Changes to a minibinder against a putative pre-16S rRNA nuclease

The target was a putative pre-16S rRNA nuclease from Alphaproteobacteria, possibly one domain of it.

Target sequence: MANIAIEEIAAVLAEGQVVAGLDLGTKTIGVAVSDQRLSLASPRPVIRRTKFTADAEALLGLLKKENAGAIVLGLPLNMDGTEGPRAQATRAFARNLAQKTAIPITFWDERLSTVAAERSLLERDVSRAKRADRIDSAAAAFILQGVLDRIYSAGM

Starting binder sequence: MTVFEQIYEIVKKAKSPEEAERRFEEFLRKNLSKSKDGRLGGLSPRYILHQFKVLLYILFGVPQ

A model of the two together, with the target as the first chain:
């Protein structure tokens, strides 16, 4: 069970817990975590996708180590608000993950962030394979930071 | 150039994370002093700092 609104994240966190942000790709899961103050998102190494069960074990192990109490998945909607294959795959991943964890899961509409433009610039200009993985983690961090800023603004 | 593109150029041209940080601090000082609402390109200083730290990670491998 895992459906919450973005506005509910701060209320569901136990003291000291952080928020995780995910960017679901075909080959990797980009991962980022917040600090305890919910102020800054930081990238973590990607999880390379193989099979869902192995991927979920790796992800949830990382999230336990980081003390995550909420998960935000970037939802890559089409600009007109409809769902394409990436958004549909993201929702399917979330449903399967919710069966393996009690950690609340929510979505972040990627149209509300600059992540697409930032990724596009980086992918054009950065060519080394190690940096490509860092770009995937960076995308998760950009997504999560948008969420943290939304939470901060709502608490003001 | 967007704020992100400007920060990207700072980090890209820097020879070390320490140089990048020095240039970024100068960038902030210069540009925030001219800002009417404390924002650059509609972005808060916190978000701009976040972008800088992520770019250090991408370009230099600096852990966060």
């Amino acid at each position: 069970m895992a459906n919450i609104a973005i506005e509910e994240i701060a209320a569901v966190l136990a003291e000291g817990q952080v928020v995780a942000g995910l960017d679901l790709g075909t080959k990797t899961i980009g991962v980022a975590v917040s600090d305890q103050r919910l102020s800054l998102a930081s990238p973590r190494p990607v999880i390379r996708r193989t099979k869902f069960t192995a991927d979920a074990e790796a992800l949830l192990g990382l999230l336990k180590k980081e003390n995550a109490g909420a998960i935000v998945l970037g939802l890559p909607l089409n600009m007109d608000g409809t769902e394409g294959p990436r958004a549909q795959a993201t929702r399917a991943f979330a449903r399967n993950l919710a069966q393996k964890t009690a950690i609340p899961i929510t979505f972040w509409d990627e149209r509300l962030s600059t992540v697409a433009a930032e990724r596009s610039l980086l992918e054009r200009d950065v060519s080394r394979a190690k940096r490509a993985d860092r770009i995937d983690s960076a995308a998760a961090a950009f997504i999560l930071q948008g969420v943290l800023d939304r939470i901060y603004s709502a608490g003001m | 150039m967007t704020v992100f593109e400007q920060i990207y150029e700072i980090v890209k041209k820097a020879k070390s994370p320490e140089e990048a940080e020095r240039r970024f601090e100068e960038f902030l000082r210069k540009n925030l002093s001219k800002s009417k609402d404390g924002r650059l390109g509609g972005l808060s200083p916190r978000y701009i700092l976040h972008q800088f730290k992520v770019l250090l990670y991408i370009l230099f491998g600096v852990p966060q």

Every structure and effect described here was computed, and none came from a binding experiment.

The first mutant, p.Glu5Arg, made no real difference to the calculation when compared with the starting design, our initial reference. In the binder's first helix, Glu5 only grazed the target's Leu121, whereas arginine packed against it. That extra contact apparently counted for little, and the reference stood.

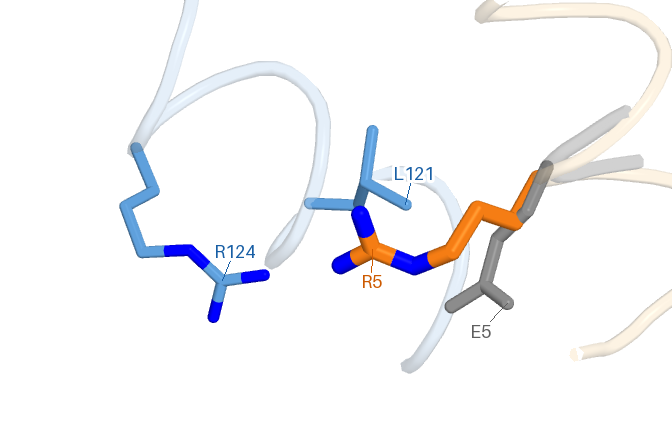
The p.Glu5Arg change near target Leu121 and Arg124, with the old side chain in gray, the new one in orange and target residues in blue. Here and below, any dashes link polar atoms that lie close in one sampled model; the text follows the consensus of the predictions, so the two can differ.

The mutant p.Tyr57Leu was disfavored by the calculation. Tyr57, in the binder's third helix, lay against the target's Pro43, Arg134 and Ser137. Leucine kept Pro43 and made a backbone hydrogen bond to Arg134, but gave up the packing on Arg134 and Ser137. New contacts from binder Tyr47 and His50 did not compensate. A broad aromatic ring probably spanned this surface better, and tyrosine stayed.

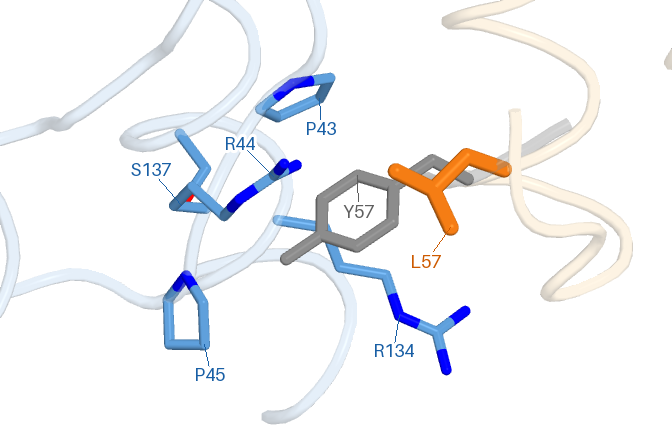
The p.Tyr57Leu change with target Pro43, Arg44, Pro45, Arg134 and Ser137.

With p.Tyr8Phe, the prediction was essentially unchanged. Tyr8, in the first helix, rested on the target's Leu121, Leu122 and Asp125 and formed a hydrogen bond to the aspartate. Phenylalanine preserved the packing and added target Val126, but it has no hydroxyl to make that bond. The salt bridge from binder Lys12 to Asp125 also disappeared. These polar contacts seemed dispensable, although the change offered no advantage and was not kept.

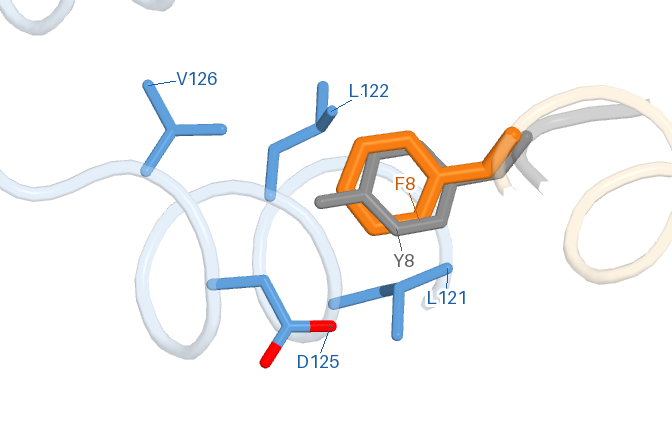
The p.Tyr8Phe change with target Leu121, Leu122, Asp125 and Val126.

The combination p.Phe4Leu + p.Tyr47Lys + p.Leu49Glu + p.Val54Ile was expected to hurt. In the first helix, leucine at position 4 retained the target's Glu118 and Leu121 but no longer reached Leu122 or Phe142. In the third, position 47 traded packing on target Gln145 for a salt bridge to Asp149, and position 49 lost its light touch on Leu40. Ile54 met target Ala138 and Phe142 just as valine had. Lost nonpolar contact may have outweighed the new charge pair, but no single change could be blamed, and all were dropped.

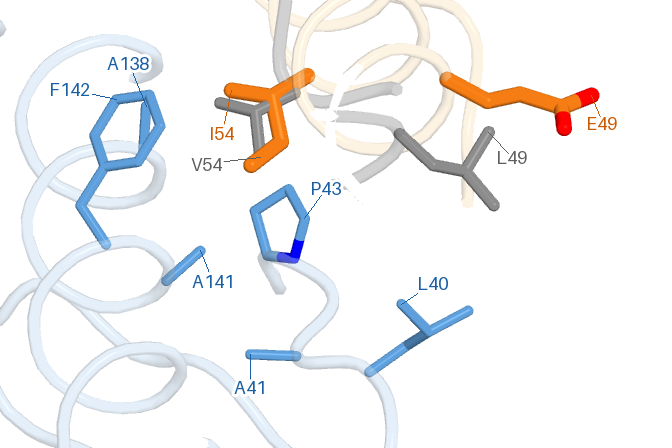
The p.Val54Ile and p.Leu49Glu changes with target Leu40, Ala41, Pro43, Ala138, Ala141 and Phe142.

The calculation favored p.Ile58Val, which became the reference. In the third helix, Ile58 had packed on the target's Leu122, Arg134 and Ala138. Valine, shorter by one carbon, kept only the packing and backbone hydrogen bond with Arg134. So the mutant did better while touching less, and the contacts alone did not explain why. Perhaps the smaller side chain let the helix settle more comfortably.

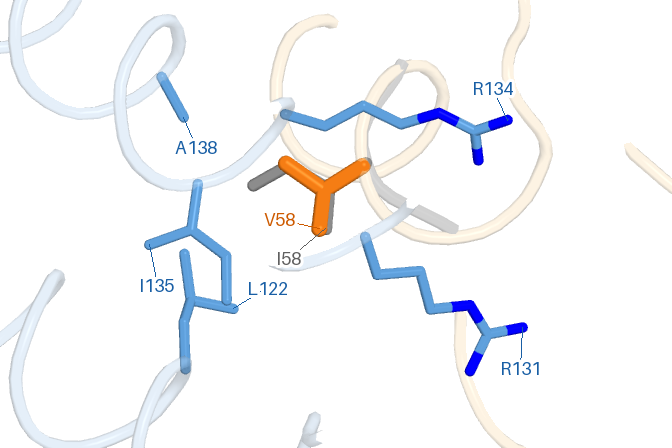
The p.Ile58Val change with target Leu122, Arg131, Arg134, Ile135 and Ala138.

The mutant p.His50Phe was expected to help, and it replaced the reference. His50, also in the third helix, sat against the target's Ala41, Ala141, Phe142 and Gln145, with hydrogen bonds to Gln145 and to the backbone of both alanines. Phenylalanine packed on the same residues with none of those bonds. Elsewhere, binder Tyr57 gained contact with target Ser137 and Val58 with Ile135, while Tyr47 and Gln51 lost hydrogen bonds to Glu118. Why might giving up hydrogen bonds pay? A buried polar group must shed its water, and this largely nonpolar site probably suited a hydrocarbon ring better.

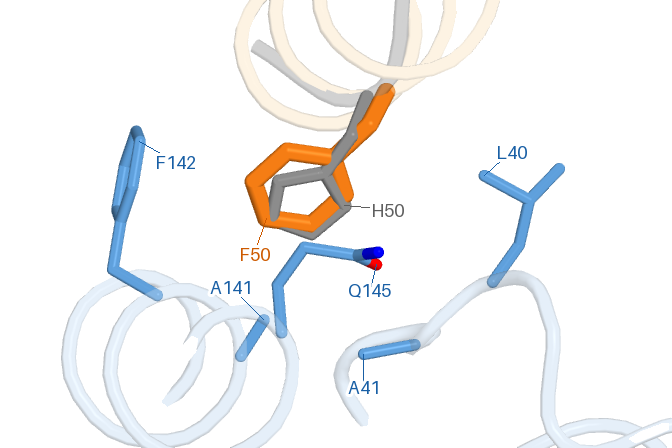
The p.His50Phe change with target Leu40, Ala41, Ala141, Phe142 and Gln145.

The set p.Arg46Thr + p.Val58Ile + p.Leu59Gly + p.Gly61Lys was strongly disfavored and was discarded. In the third helix, Arg46 had packed on the target's Leu40 and Tyr152, while threonine found no steady partner. Ile58 picked up target Arg131 and Ala138 but lost Ile135. Gly59 gave up a backbone hydrogen bond to Arg131, and Lys61, in the following loop, packed on Arg134. Restoring isoleucine undid an earlier gain, glycine tends to destabilize helices, and lysine brought positive charge to an arginine-rich patch. Any of these, or the loss of Arg46, could have contributed.

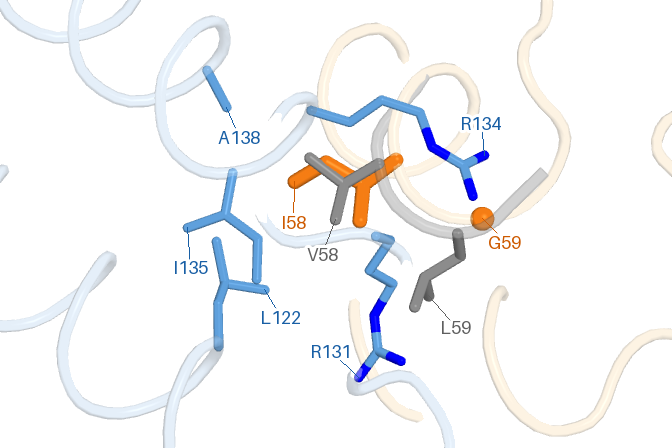
The p.Val58Ile and p.Leu59Gly changes with target Leu122, Arg131, Arg134, Ile135 and Ala138.

On its own, p.Val54Ile came out about even with the reference. Valine packed on the target's Ala138 and Phe142, and isoleucine on Pro43 and Phe142. The site seemed to accept either branched nonpolar side chain, which suggested that this change had not been the main trouble in the earlier combination. Valine was retained.

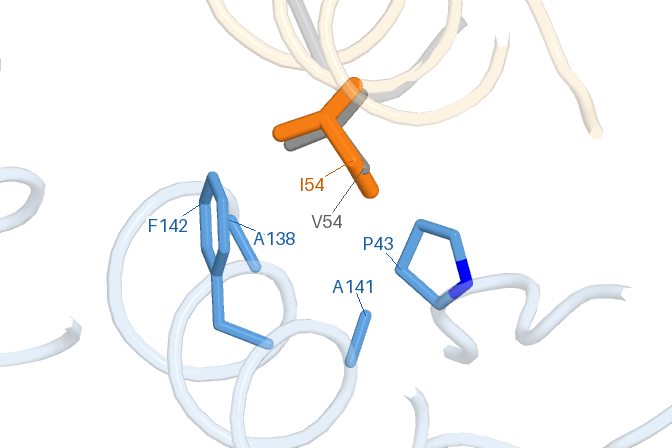
The p.Val54Ile change with target Pro43, Ala138, Ala141 and Phe142.

The mutant p.Tyr57Gln was expected to hurt badly. Of the tyrosine's partners on the target, glutamine held on to Pro43 and lost Arg134 and Ser137. Binder Arg46 also came away from target Leu40, and Val58 from Ile135. Neither leucine nor a flexible polar side chain had now replaced the ring successfully, which pointed to its size and flat face as the useful features. Tyr57 remained.

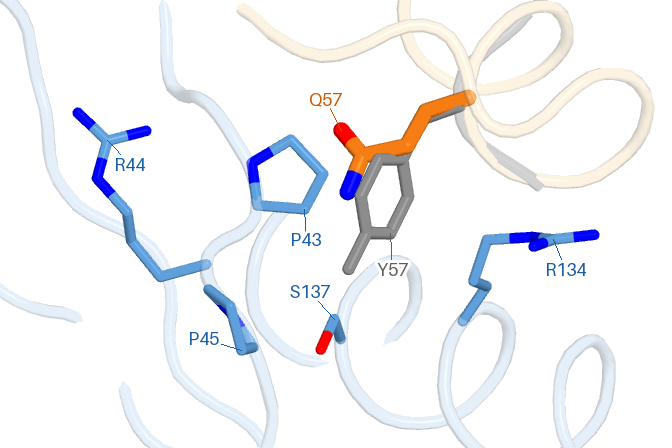
The p.Tyr57Gln change with target Pro43, Arg44, Pro45, Arg134 and Ser137.

The calculation was indifferent to p.Lys12Arg. Lys12, in the first helix, formed a salt bridge with the target's Asp125, whereas arginine, despite having the same charge, only brushed it. This again suggested that the bridge contributed little, and the reference did not move.

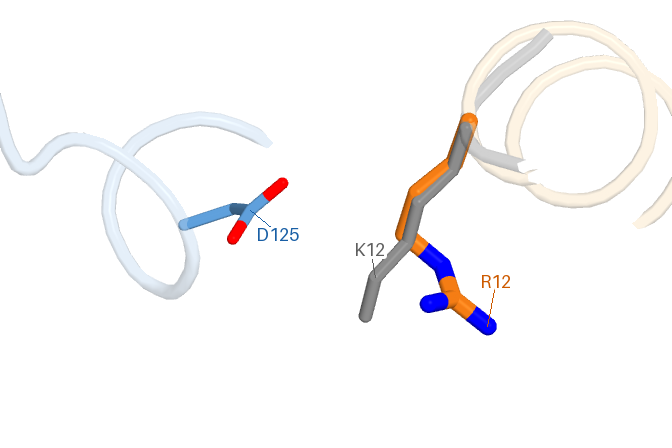
The p.Lys12Arg change with target Asp125.

The combination p.Phe4Glu + p.Gln51Leu + p.Lys53Asn + p.Pro63Glu was favored by the calculation and carried forward as the reference. In the third helix, Gln51 had only skimmed the target's Glu118 and Phe142, but leucine packed on Phe142. Asn53 lightly touched target Leu40, where lysine had made no steady contact. In the binder's tail, Glu63 formed a salt bridge with target Arg44 and packed on Pro45, in place of an unengaged proline. Binder Tyr57 also exchanged its Ser137 contact for a hydrogen bond to the Arg44 backbone.

Position 4 was the puzzle. Phenylalanine had covered the target's Glu118, Leu121, Leu122 and Phe142, and glutamate gave that up to sit near the like charge of Glu118. Gains at positions 51 and 63 may have outweighed a cost here, but none of these changes was tested alone.

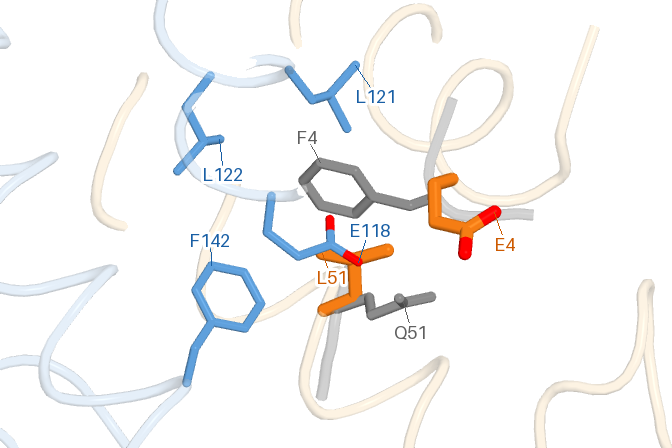
The p.Phe4Glu and p.Gln51Leu changes with target Glu118, Leu121, Leu122 and Phe142.

For p.Lys13Ala, the computed outcome was much the same as for the reference. Neither side chain at this first-helix position made steady contact with the target, so there was presumably little to gain or lose. The change was left behind.

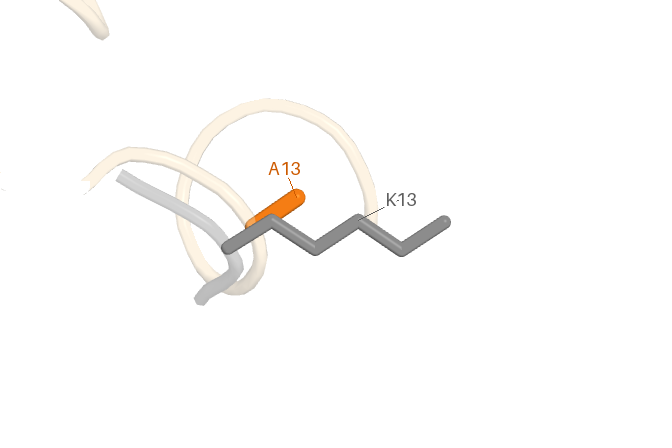
The p.Lys13Ala change, with no target residue close enough to be drawn.

Next door, p.Lys12Ala was also predicted to be neutral. Alanine removed the salt bridge to the target's Asp125 and put nothing in its place, making this a direct test of that pair. Water competes well for charges at the edge of an interface, which may be why the bridge was expendable. Lysine stayed by default.

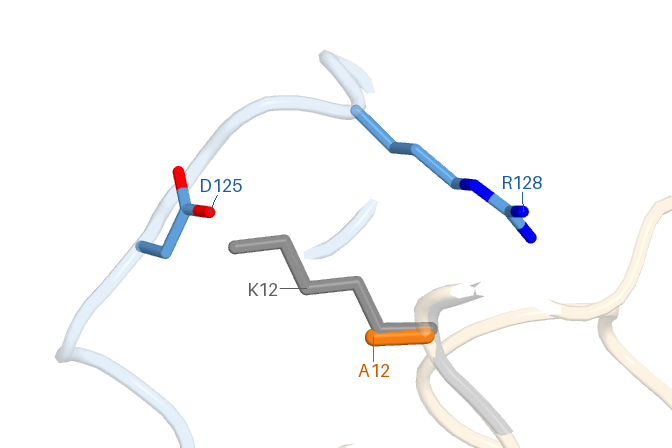
The p.Lys12Ala change with target Asp125 and Arg128.

The calculation disfavored p.Glu4Thr + p.Arg46Ser + p.Leu59Gln + p.Gly61Tyr, and the set was not adopted. Thr4 removed the like-charge pairing with the target's Glu118. Arg46, however, had packed on target Ser39, bonded to its backbone and formed a salt bridge with Asp149, while serine merely grazed Leu40. Gln59 swapped packing on target Arg131 for a hydrogen bond, and Tyr61 packed on Arg134. Binder Tyr57 lost its bond to the Arg44 backbone. Shortening Arg46 was a plausible cause, but both mutants that did so also changed positions 59 and 61, so its share remained uncertain.

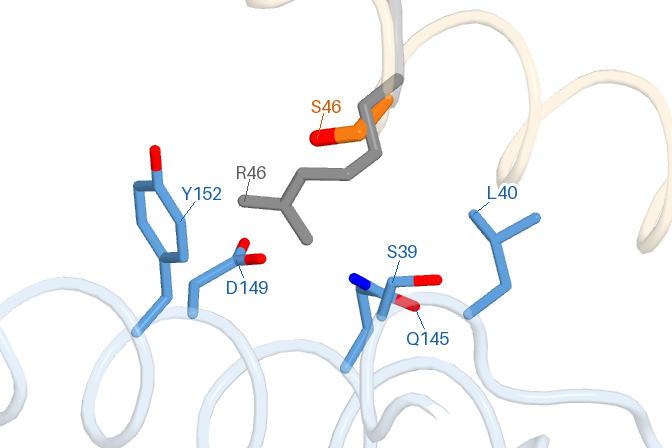
The p.Arg46Ser change with target Ser39, Leu40, Gln145, Asp149 and Tyr152.

The mutant p.Asn31Glu was expected neither to help nor to hurt. This position lay in the binder's second helix and had no steady target contact before or after. The added charge apparently went unnoticed, and asparagine was kept.

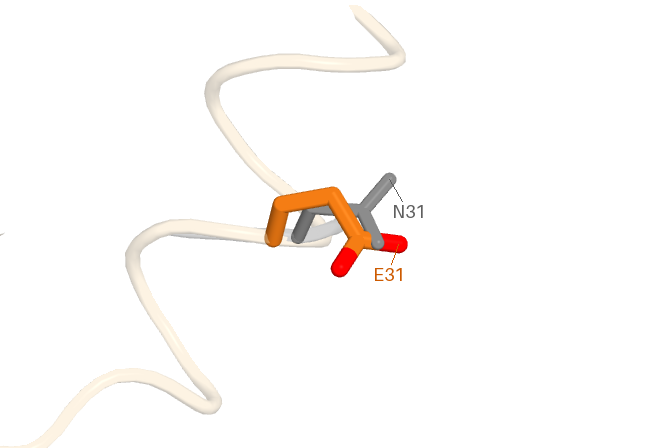
The p.Asn31Glu change, with no target residue close enough to be drawn.

With p.Glu5Gln, the prediction stayed about level. Both side chains only brushed the target's Leu121 and Arg124. Position 5 had thus tolerated negative, positive and neutral residues, and the reference was unchanged.

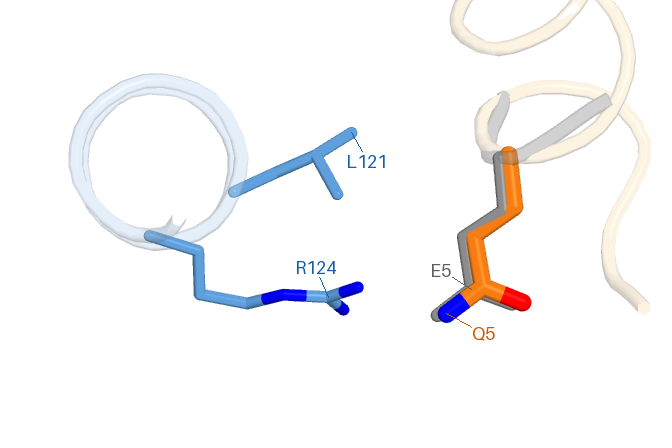
The p.Glu5Gln change with target Leu121 and Arg124.

That reference was the best design overall. It carried p.Phe4Glu + p.His50Phe + p.Gln51Leu + p.Lys53Asn + p.Ile58Val + p.Pro63Glu, was strongly favored over the start, and had a confidently predicted interface.

Final binder sequence: MTVEEQIYEIVKKAKSPEEAERRFEEFLRKNLSKSKDGRLGGLSPRYILFLFNVLLYVLFGVEQ

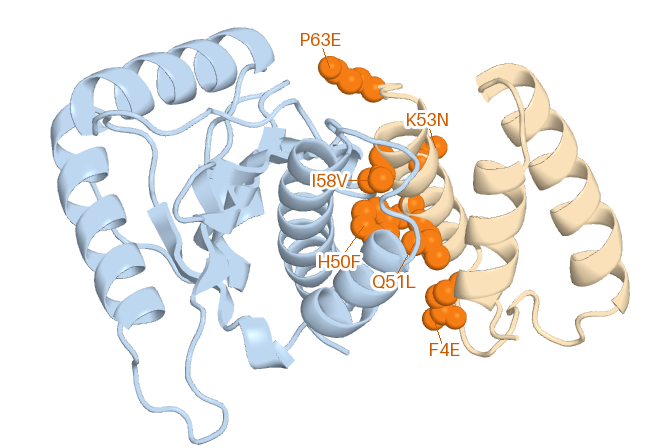
The whole final complex, with the target in pale blue, the binder in pale orange and side chains that differ from the start as orange spheres.

So what did this target want? The predictions favored an interface carried by the binder's third helix. They preferred phenylalanine at position 50, against target Ala41, Ala141, Phe142 and Gln145, and tyrosine at 57, across Pro43 and Arg134. Position 58 did better with compact valine beside target Arg134, while 54 accepted valine or isoleucine against Phe142. With less certainty, since the evidence came from combinations, they supported leucine at 51 on target Phe142, glutamate at 63 beside Arg44, and keeping Arg46 near Ser39 and Asp149 and Leu59 on Arg131.

Binder positions 5, 8, 12, 13 and 31 tolerated the changes tried, and polar contacts with target Asp125 seemed optional. The predictions argued against replacing the ring at 57 with leucine or glutamine, returning to histidine at 50 or isoleucine at 58, and shortening Arg46 together with changes at 59 and 61.